# Shaping a minibinder against ribosomal protein L33

The target is 50S ribosomal protein L33 from Bacillales: MCKMIILKKTYTPKKGDIMVKKIVLSCVQCGNRNYTVPASKENVTIRIERKKYCAHCNVHTLHKQTL

The starting design is an 88-residue helical minibinder: SEVDEVIHIIQIQQITLQKIINFYEQFPPEFLSERTQQLVYSGKKLIRFSKKTIKRVRQMSEEEQQEELELLKLIRDDFQEVIIYILN

The two are predicted to dock like this:
């Protein structure tokens, strides 16, 4: 019993673990929601950021998770 | 070379995405969701951008082409996500 309780407290899942199978990446320059990618199975709370092509800016920009 | 391999993959992706776009462009716009219309718009721009990039890289020396490898890999990854999203 104690090990099971301690193990549950070791992880504090945030979004992406329970409800959303996909996440949205938005361009930081224009805000457009350009990509939808599969949710990570991470045990961490860090939002992902990726350099990806933005069709509205016509260049690669940083995209960050917005949902 | 690794540059040539990545360019080859991108060129296959261009053809694949263009076929998908051509399929959607057969329909009147009112039959397409806003999300689908946005994907068609974005896909066309990605194809155009990637063609210009490959043309520019092919005019470079081998050393300069190697410096562009990371950009080519980003383009390849962009295509993969667009194509997978549309097909799912």
């Amino acid at each position: 019993m104690c090990k099971m309780i301690i193990l549950k407290k070791t992880y504090t899942p945030k979004k992406g673990d329970i409800m959303v199978k996909k996440i949205v990446l938005s361009c930081v320059q224009c805000g457009n929601r350009n990509y939808t990618v599969p949710a990570s199975k991470e045990n961490v709370t860090i939002r992902i950021e990726r350099k990806k092509y933005c069709a509205h800016c016509n260049v690669h920009t940083l995209h960050k998770q917005t949902l | 070379s690794e540059v040539d391999e990545v360019i080859h993959i991108i060129q296959i992706q261009q053809i694949t995405l263009q076929k998908i776009i051509n399929f959607y462009e057969q329909f009147p716009p009112e039959f397409l969701s806003e999300r689908t219309q946005q994907l068609v718009y974005s896909g066309k721009k990605l194809i155009r951008f990637s063609k210009k990039t490959i043309k520019r890289v092919r005019q470079m020396s081998e050393e300069e082409q190697q410096e562009e490898l990371e950009l080519l890999k980003l383009i390849r990854d962009d295509f993969q996500e667009v194509i997978i999203y549309i097909l799912n």

The site consists of the target's strand residues Asn34 to Val37, Lys51 to Tyr53, Asn58 and His60, plus Ala55 in a loop. The binder faces it with helices 2 and 3. All structures and binding effects here, however plausible, are computed rather than measured.

Each trial makes substitutions in the template, the best design so far, and is compared with it. Below, target residues are always marked as such, and all others belong to the binder.

## Around target Tyr53 and His60

Trial 1. What does changing Phe49 to Tyr in helix 2 do?

Result: Predicted affinity decreases. Both rings rest against target Tyr53 and His60, and the added hydroxyl forms a hydrogen bond to that histidine. The binder also shifts, so accommodating the hydroxyl may cost more than the bond returns.

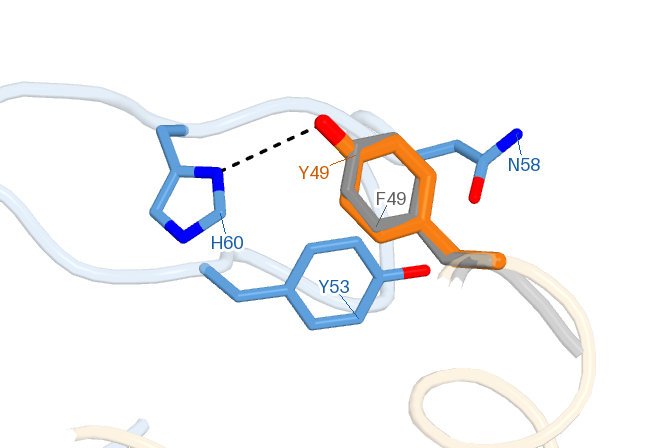
Phe49 to Tyr beside target Tyr53, Asn58 and His60, with the old side chain gray, the new one orange and target residues blue. These views use one predicted model apiece and draw its polar contacts as dashes; the description keeps to bonds found in a majority of the models.

Trial 2. What about Phe49 to Leu?

Result: This is predicted to diminish binding sharply. Phe49 lies against target Tyr53 and His60, whereas the variant cannot be placed reliably. Leucine is also hydrophobic, which suggests that these target rings prefer a broad, flat partner.

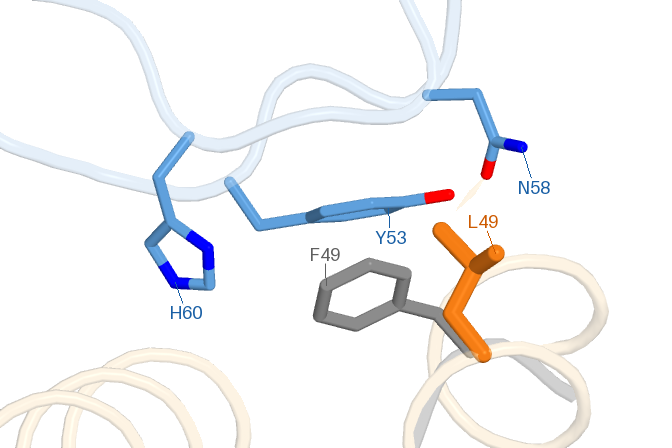
Phe49 to Leu, with target Tyr53, Asn58 and His60.

Trial 3. How do Asp78 to Ile and Glu81 to Asp, both in helix 3, fare together?

Result: Predicted affinity decreases greatly, and no dependable complex emerges. In the template, both acids form salt bridges with target Lys52, and Asp78 hydrogen-bonds to target His60 and the backbone of target Tyr53. Isoleucine can make none of these bonds, a plausible cause, although this trial cannot separate the substitutions.

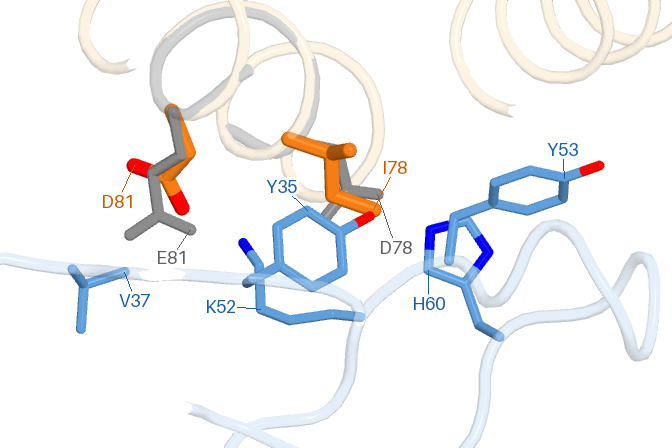
Asp78 to Ile and Glu81 to Asp, with target Tyr35, Val37, Lys52, Tyr53 and His60.

Trial 4. What follows from Ser42 to Leu in helix 2?

Result: The substitution is predicted to boost binding and enters the template. Serine only grazes target Ala55, while leucine reaches target Tyr35 and Tyr53, probably burying more nonpolar surface. The binder resettles: Phe49 meets target Asn58, Tyr85 meets target Val37, Tyr41 leaves target His56, and Arg35 approaches the similarly charged target Lys22.

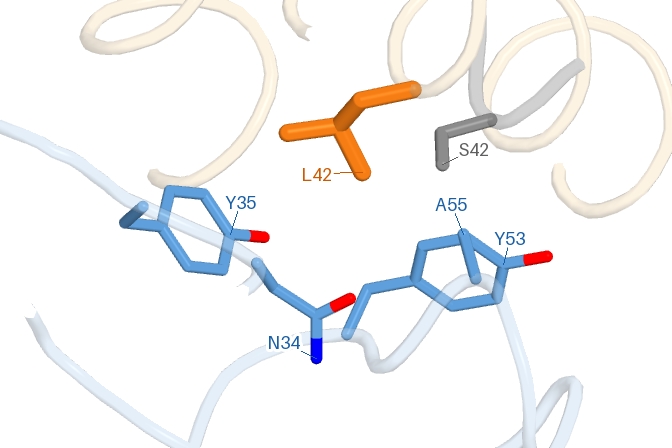
Ser42 to Leu, with target Asn34, Tyr35, Tyr53 and Ala55.

Trial 5. How does Leu74 to Asn in helix 3 compare?

Result: There is a large decrease in predicted affinity. Leucine nestles against target Lys51 and His60, but asparagine merely brushes the histidine. A polar amide seems a poor cover for the lysine's hydrocarbon stem and the neighboring ring.

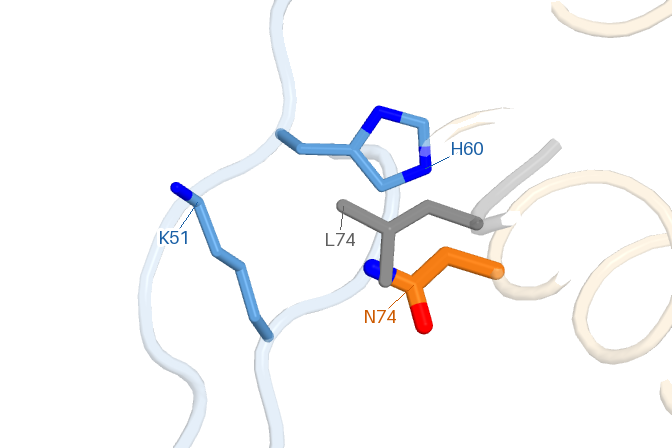
Leu74 to Asn, with target Lys51 and His60.

Trial 6. What is the effect of Lys45 to Ser in helix 2?

Result: Binding is predicted to diminish greatly. Lys45 lies along target Tyr53 and Ala55, with a backbone hydrogen bond to the tyrosine, while the variant's placement is uncertain. Serine is probably too short to replace the packing of lysine's carbon chain.

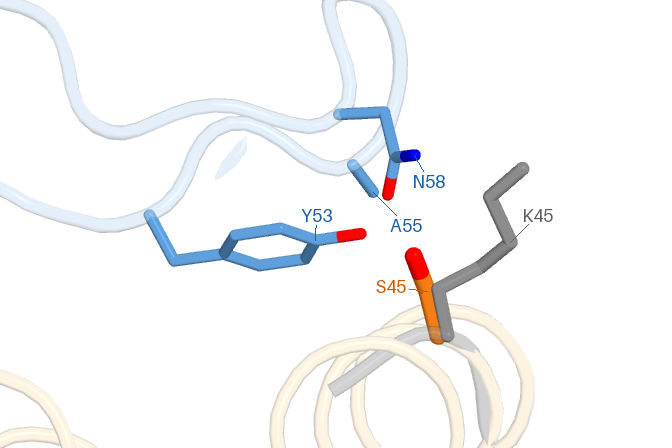
Lys45 to Ser, with target Tyr53, Ala55 and Asn58.

Trial 7. What happens when Phe49 to Leu accompanies Leu74 to His?

Result: Predicted affinity decreases steeply, leaving no trustworthy binding arrangement. Both original residues touch target His60, with Phe49 also meeting target Tyr53 and Asn58, and Leu74 target Lys51. Leu49 alone is already costly in trial 2, so the part played by His74 is unknown.

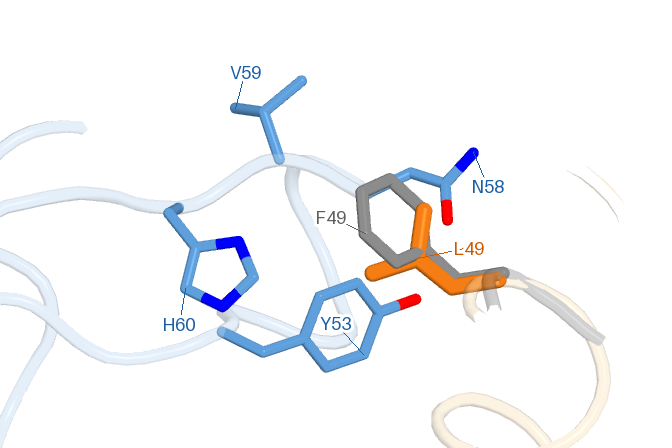
Phe49 to Leu, with target Tyr53, Asn58, Val59 and His60.

## Across the target's strands

Trial 8. What comes of Leu39 to Asn in helix 2 together with Glu81 to Asp?

Result: Predicted affinity increases, and both substitutions are kept. Leu39 has no lasting contact, whereas Asn39 lightly touches target Asn34. Glu81 pairs with target Arg50 and Lys52; the shorter Asp81 keeps the lysine salt bridge and sits against target Tyr35 and Val37. Leu42 gains contact with target Asn34 and Ala55, and Asp78 adds packing against target Lys52, while Phe49 loses target Asn58. A closer fit may be responsible, but neither substitution can be credited alone.

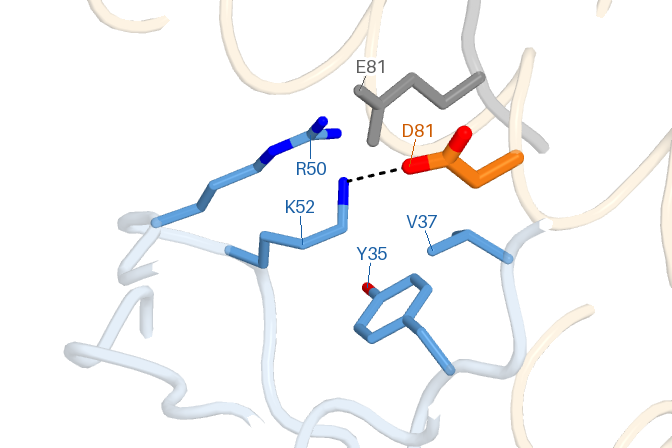
Glu81 to Asp, with target Tyr35, Val37, Arg50 and Lys52.

Trial 9. What do Tyr41 to Phe in helix 2 and Leu71 to Val in helix 3 do?

Result: Predicted affinity is about the same, so the template stands. Either ring at position 41 touches target Ala55, while the shorter Val71 loses leucine's contact with target His60. Neither that contact nor the Tyr41 hydroxyl appears essential.

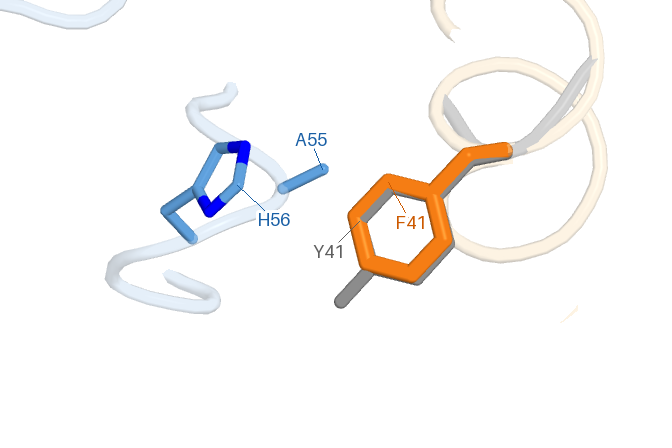
Tyr41 to Phe, with target Ala55 and His56.

Trial 10. How does Lys45 to Val fare alongside Phe49 to Arg?

Result: The pair is predicted to diminish binding. Both positions still touch target Tyr53, but Val45 loses the packing and backbone hydrogen bond at target Ala55. Arg49 hydrogen-bonds to target Tyr53 and Asn58 while giving up target His60. The binder moves, and Leu42 and Leu71 shed contacts too. The new bonds apparently fail to offset these losses.

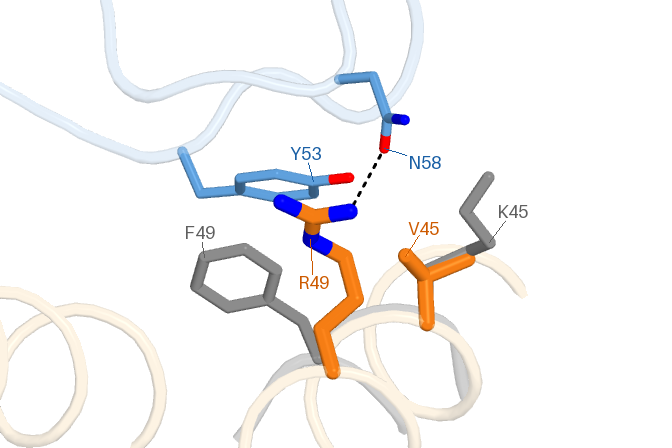
Lys45 to Val and Phe49 to Arg, with target Tyr53 and Asn58.

Trial 11. What does Asp78 to Thr do?

Result: Predicted affinity decreases sharply, and the binder has no reliable position. Aspartate fits against target Lys52 and Tyr53, pairing with the former's charge and hydrogen-bonding to the latter's backbone and to target His60. Threonine is polar but neutral and branched, so it probably cannot sustain this network.

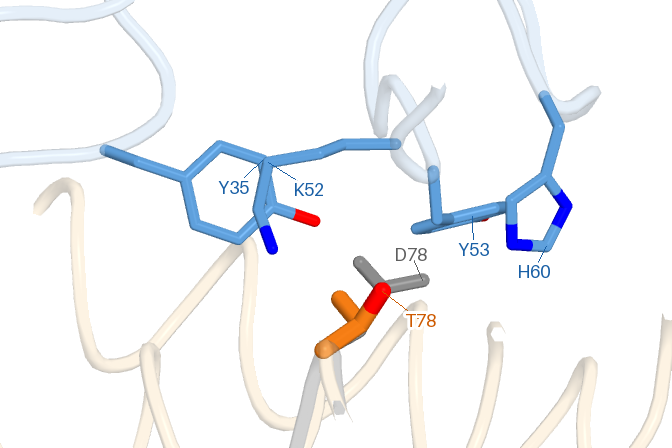
Asp78 to Thr, with target Tyr35, Lys52, Tyr53 and His60.

Trial 12. What is the effect of Tyr85 to Met in helix 3?

Result: Methionine is predicted to boost binding and joins the template. Tyr85 covers target Thr36, Val37 and Pro38, whereas Met85 lies against target Tyr35 and Thr36. Its flexible, nonpolar chain may follow this strand better than a rigid ring, even though Leu42 loses touch with target Asn34 and Ala55.

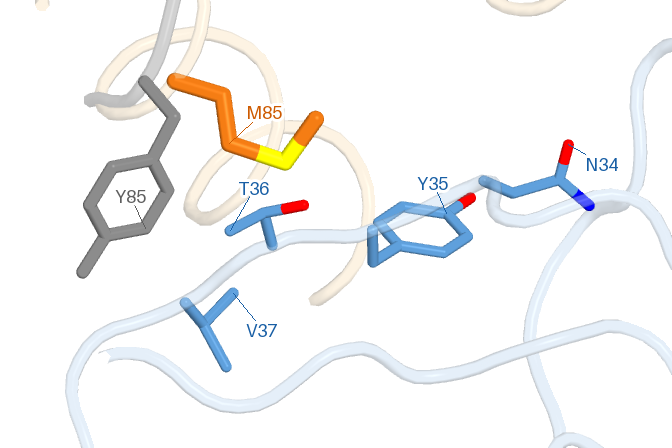
Tyr85 to Met, with target Asn34, Tyr35, Thr36 and Val37.

## The binding face and its surroundings

Trial 13. What follows from Phe23 to Tyr in helix 1 and Leu32 to Asn in a loop?

Result: Predicted binding hardly changes, and neither is kept. Both substitutions add polarity at positions that make no consistent target contact before or after. Leu42 regains target Ala55 without evident benefit.

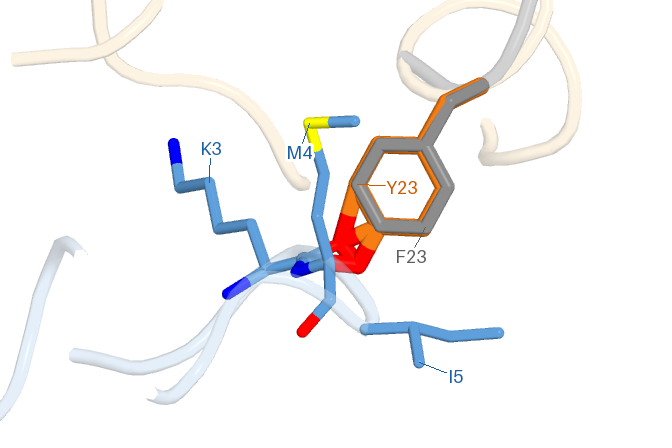
Phe23 to Tyr, with target Lys3, Met4 and Ile5.

Trial 14. And Phe23 to Ile?

Result: Predicted affinity holds level, leaving the template as it is. Neither the ring nor the branched chain engages the target steadily, which probably explains the tolerance.

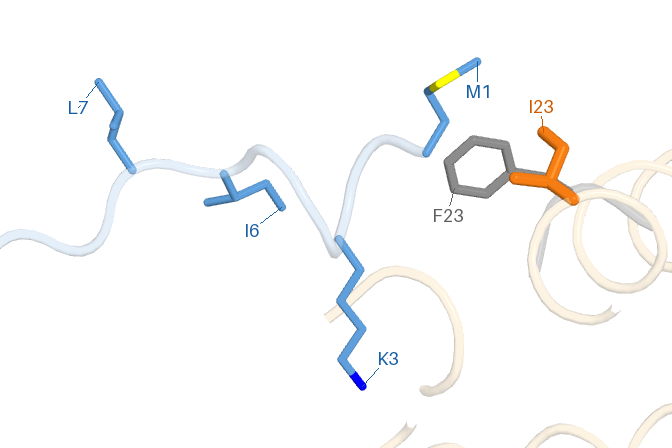
Phe23 to Ile, with target Met1, Lys3, Ile6 and Leu7.

Trial 15. How do Phe27 to Leu and Asn88 to Ser, both outside the helices, compare?

Result: Binding is predicted to stay much the same, and the pair is set aside. Position 27 has no persistent contact in either form, and Ser88 adds only a glancing touch on target Lys22.

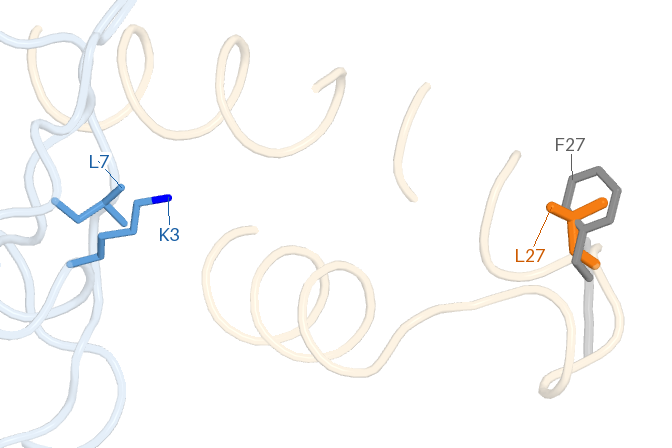
Phe27 to Leu, with target Lys3 and Leu7.

Trial 16. What happens with Leu42 to Trp?

Result: Tryptophan is predicted to diminish binding greatly. Leucine fits against target Tyr35 and Tyr53, but the variant yields no convincing complex. Together with trial 4, this suggests a space that serine underfills and tryptophan overfills.

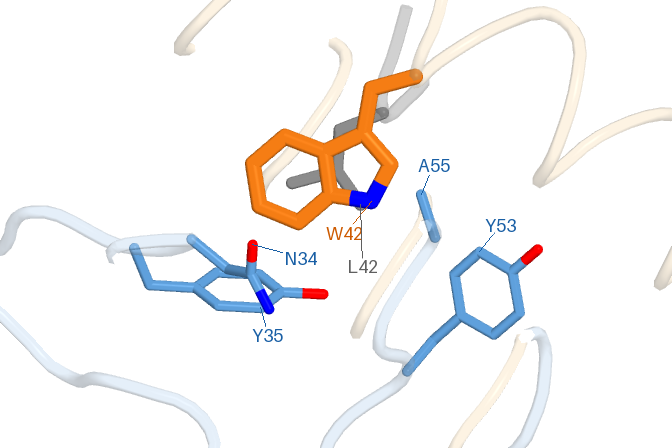
Leu42 to Trp, with target Asn34, Tyr35, Tyr53 and Ala55.

Trial 17. What does Arg48 to Ile in helix 2 do?

Result: Predicted affinity is essentially unchanged, and arginine stays. Although next to Phe49 in sequence, neither side chain maintains a target contact, so the charge here seems to matter little.

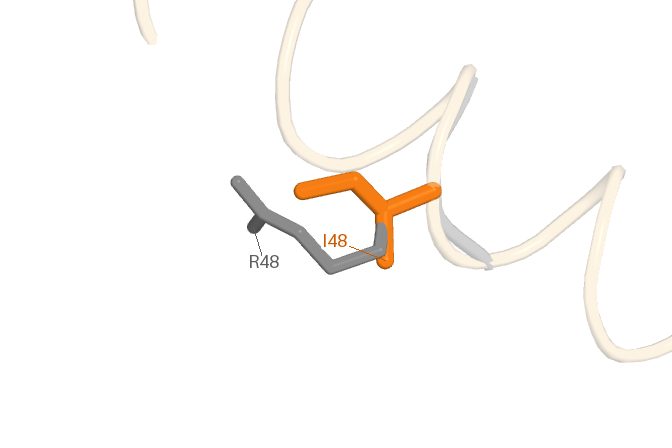
Arg48 to Ile, with no target residue near enough to draw.

Trial 18. What comes of Arg35 to Asp in helix 2 with Asp78 to Leu?

Result: A large decrease in predicted affinity follows, with no credible placement of the binder. Arg35 only skims target Thr36, whereas Asp78 bonds to target Lys52, Tyr53 and His60. Losing that carboxylate is the likelier cause, given trial 11, but Asp35 may contribute.

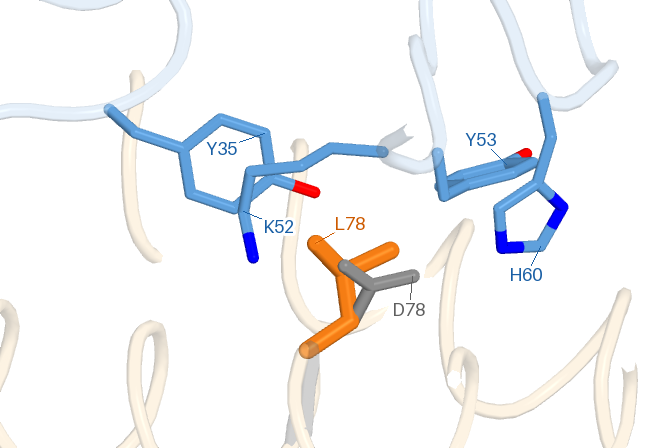
Asp78 to Leu, with target Tyr35, Lys52, Tyr53 and His60.

Trial 19. How does Tyr24 to Met in helix 1 fare?

Result: Little change in binding is predicted, and tyrosine is retained. Neither residue holds a contact with the target. Leu42 again picks up target Ala55, to no apparent advantage.

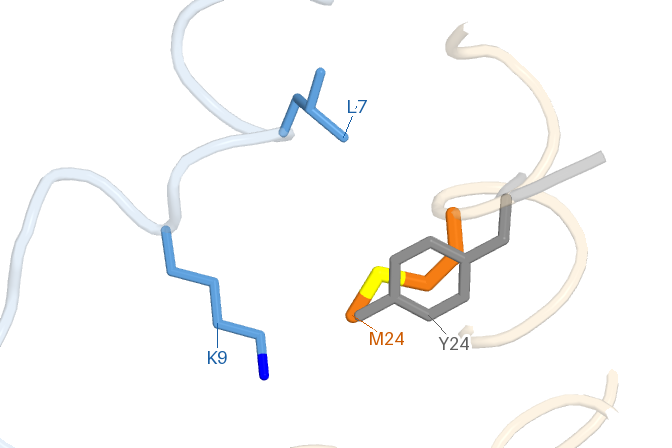
Tyr24 to Met, with target Leu7 and Lys9.

## The whole interface

The best design is the template from trial 12, carrying Leu39 to Asn, Ser42 to Leu, Glu81 to Asp and Tyr85 to Met. Its predicted affinity is far above that of the start, and its interface is modelled with confidence.

Its sequence is: SEVDEVIHIIQIQQITLQKIINFYEQFPPEFLSERTQQNVYLGKKLIRFSKKTIKRVRQMSEEEQQEELELLKLIRDDFQDVIIMILN

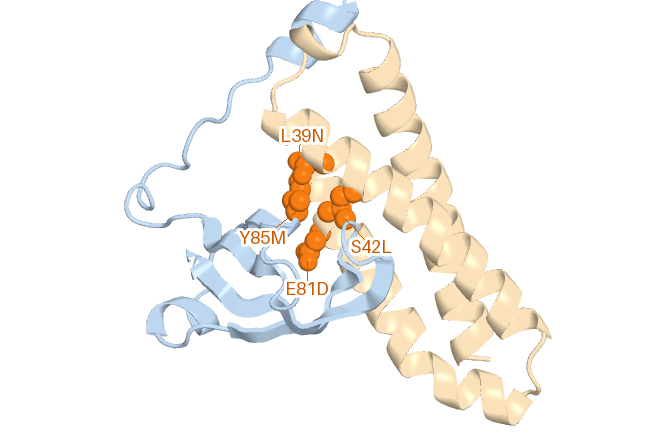
The final complex, with the target pale blue, the binder pale orange and side chains that differ from the start as orange spheres.

The predictions favor a binder that surrounds target Tyr53 and His60 with close packing and a well-placed acid. On helix 2, that means a medium-sized hydrophobic Leu42, the long chain of Lys45 and the plain aromatic ring of Phe49. Leu46 also touches target Tyr53 but is untested. On helix 3, they favor nonpolar Leu74, the carboxylate of Asp78 linking target Lys52, Tyr53 and His60, and flexible Met85 along target Tyr35 and Thr36. The short acid Asp81 is favored in combination with Asn39.

The predictions argue against removing the acid at 78, putting a polar residue at 74, shortening 45 to serine, making 42 tiny or very bulky, or replacing Phe49, even to gain hydrogen bonds. The substitutions tried away from these contacts leave predicted binding much as it is.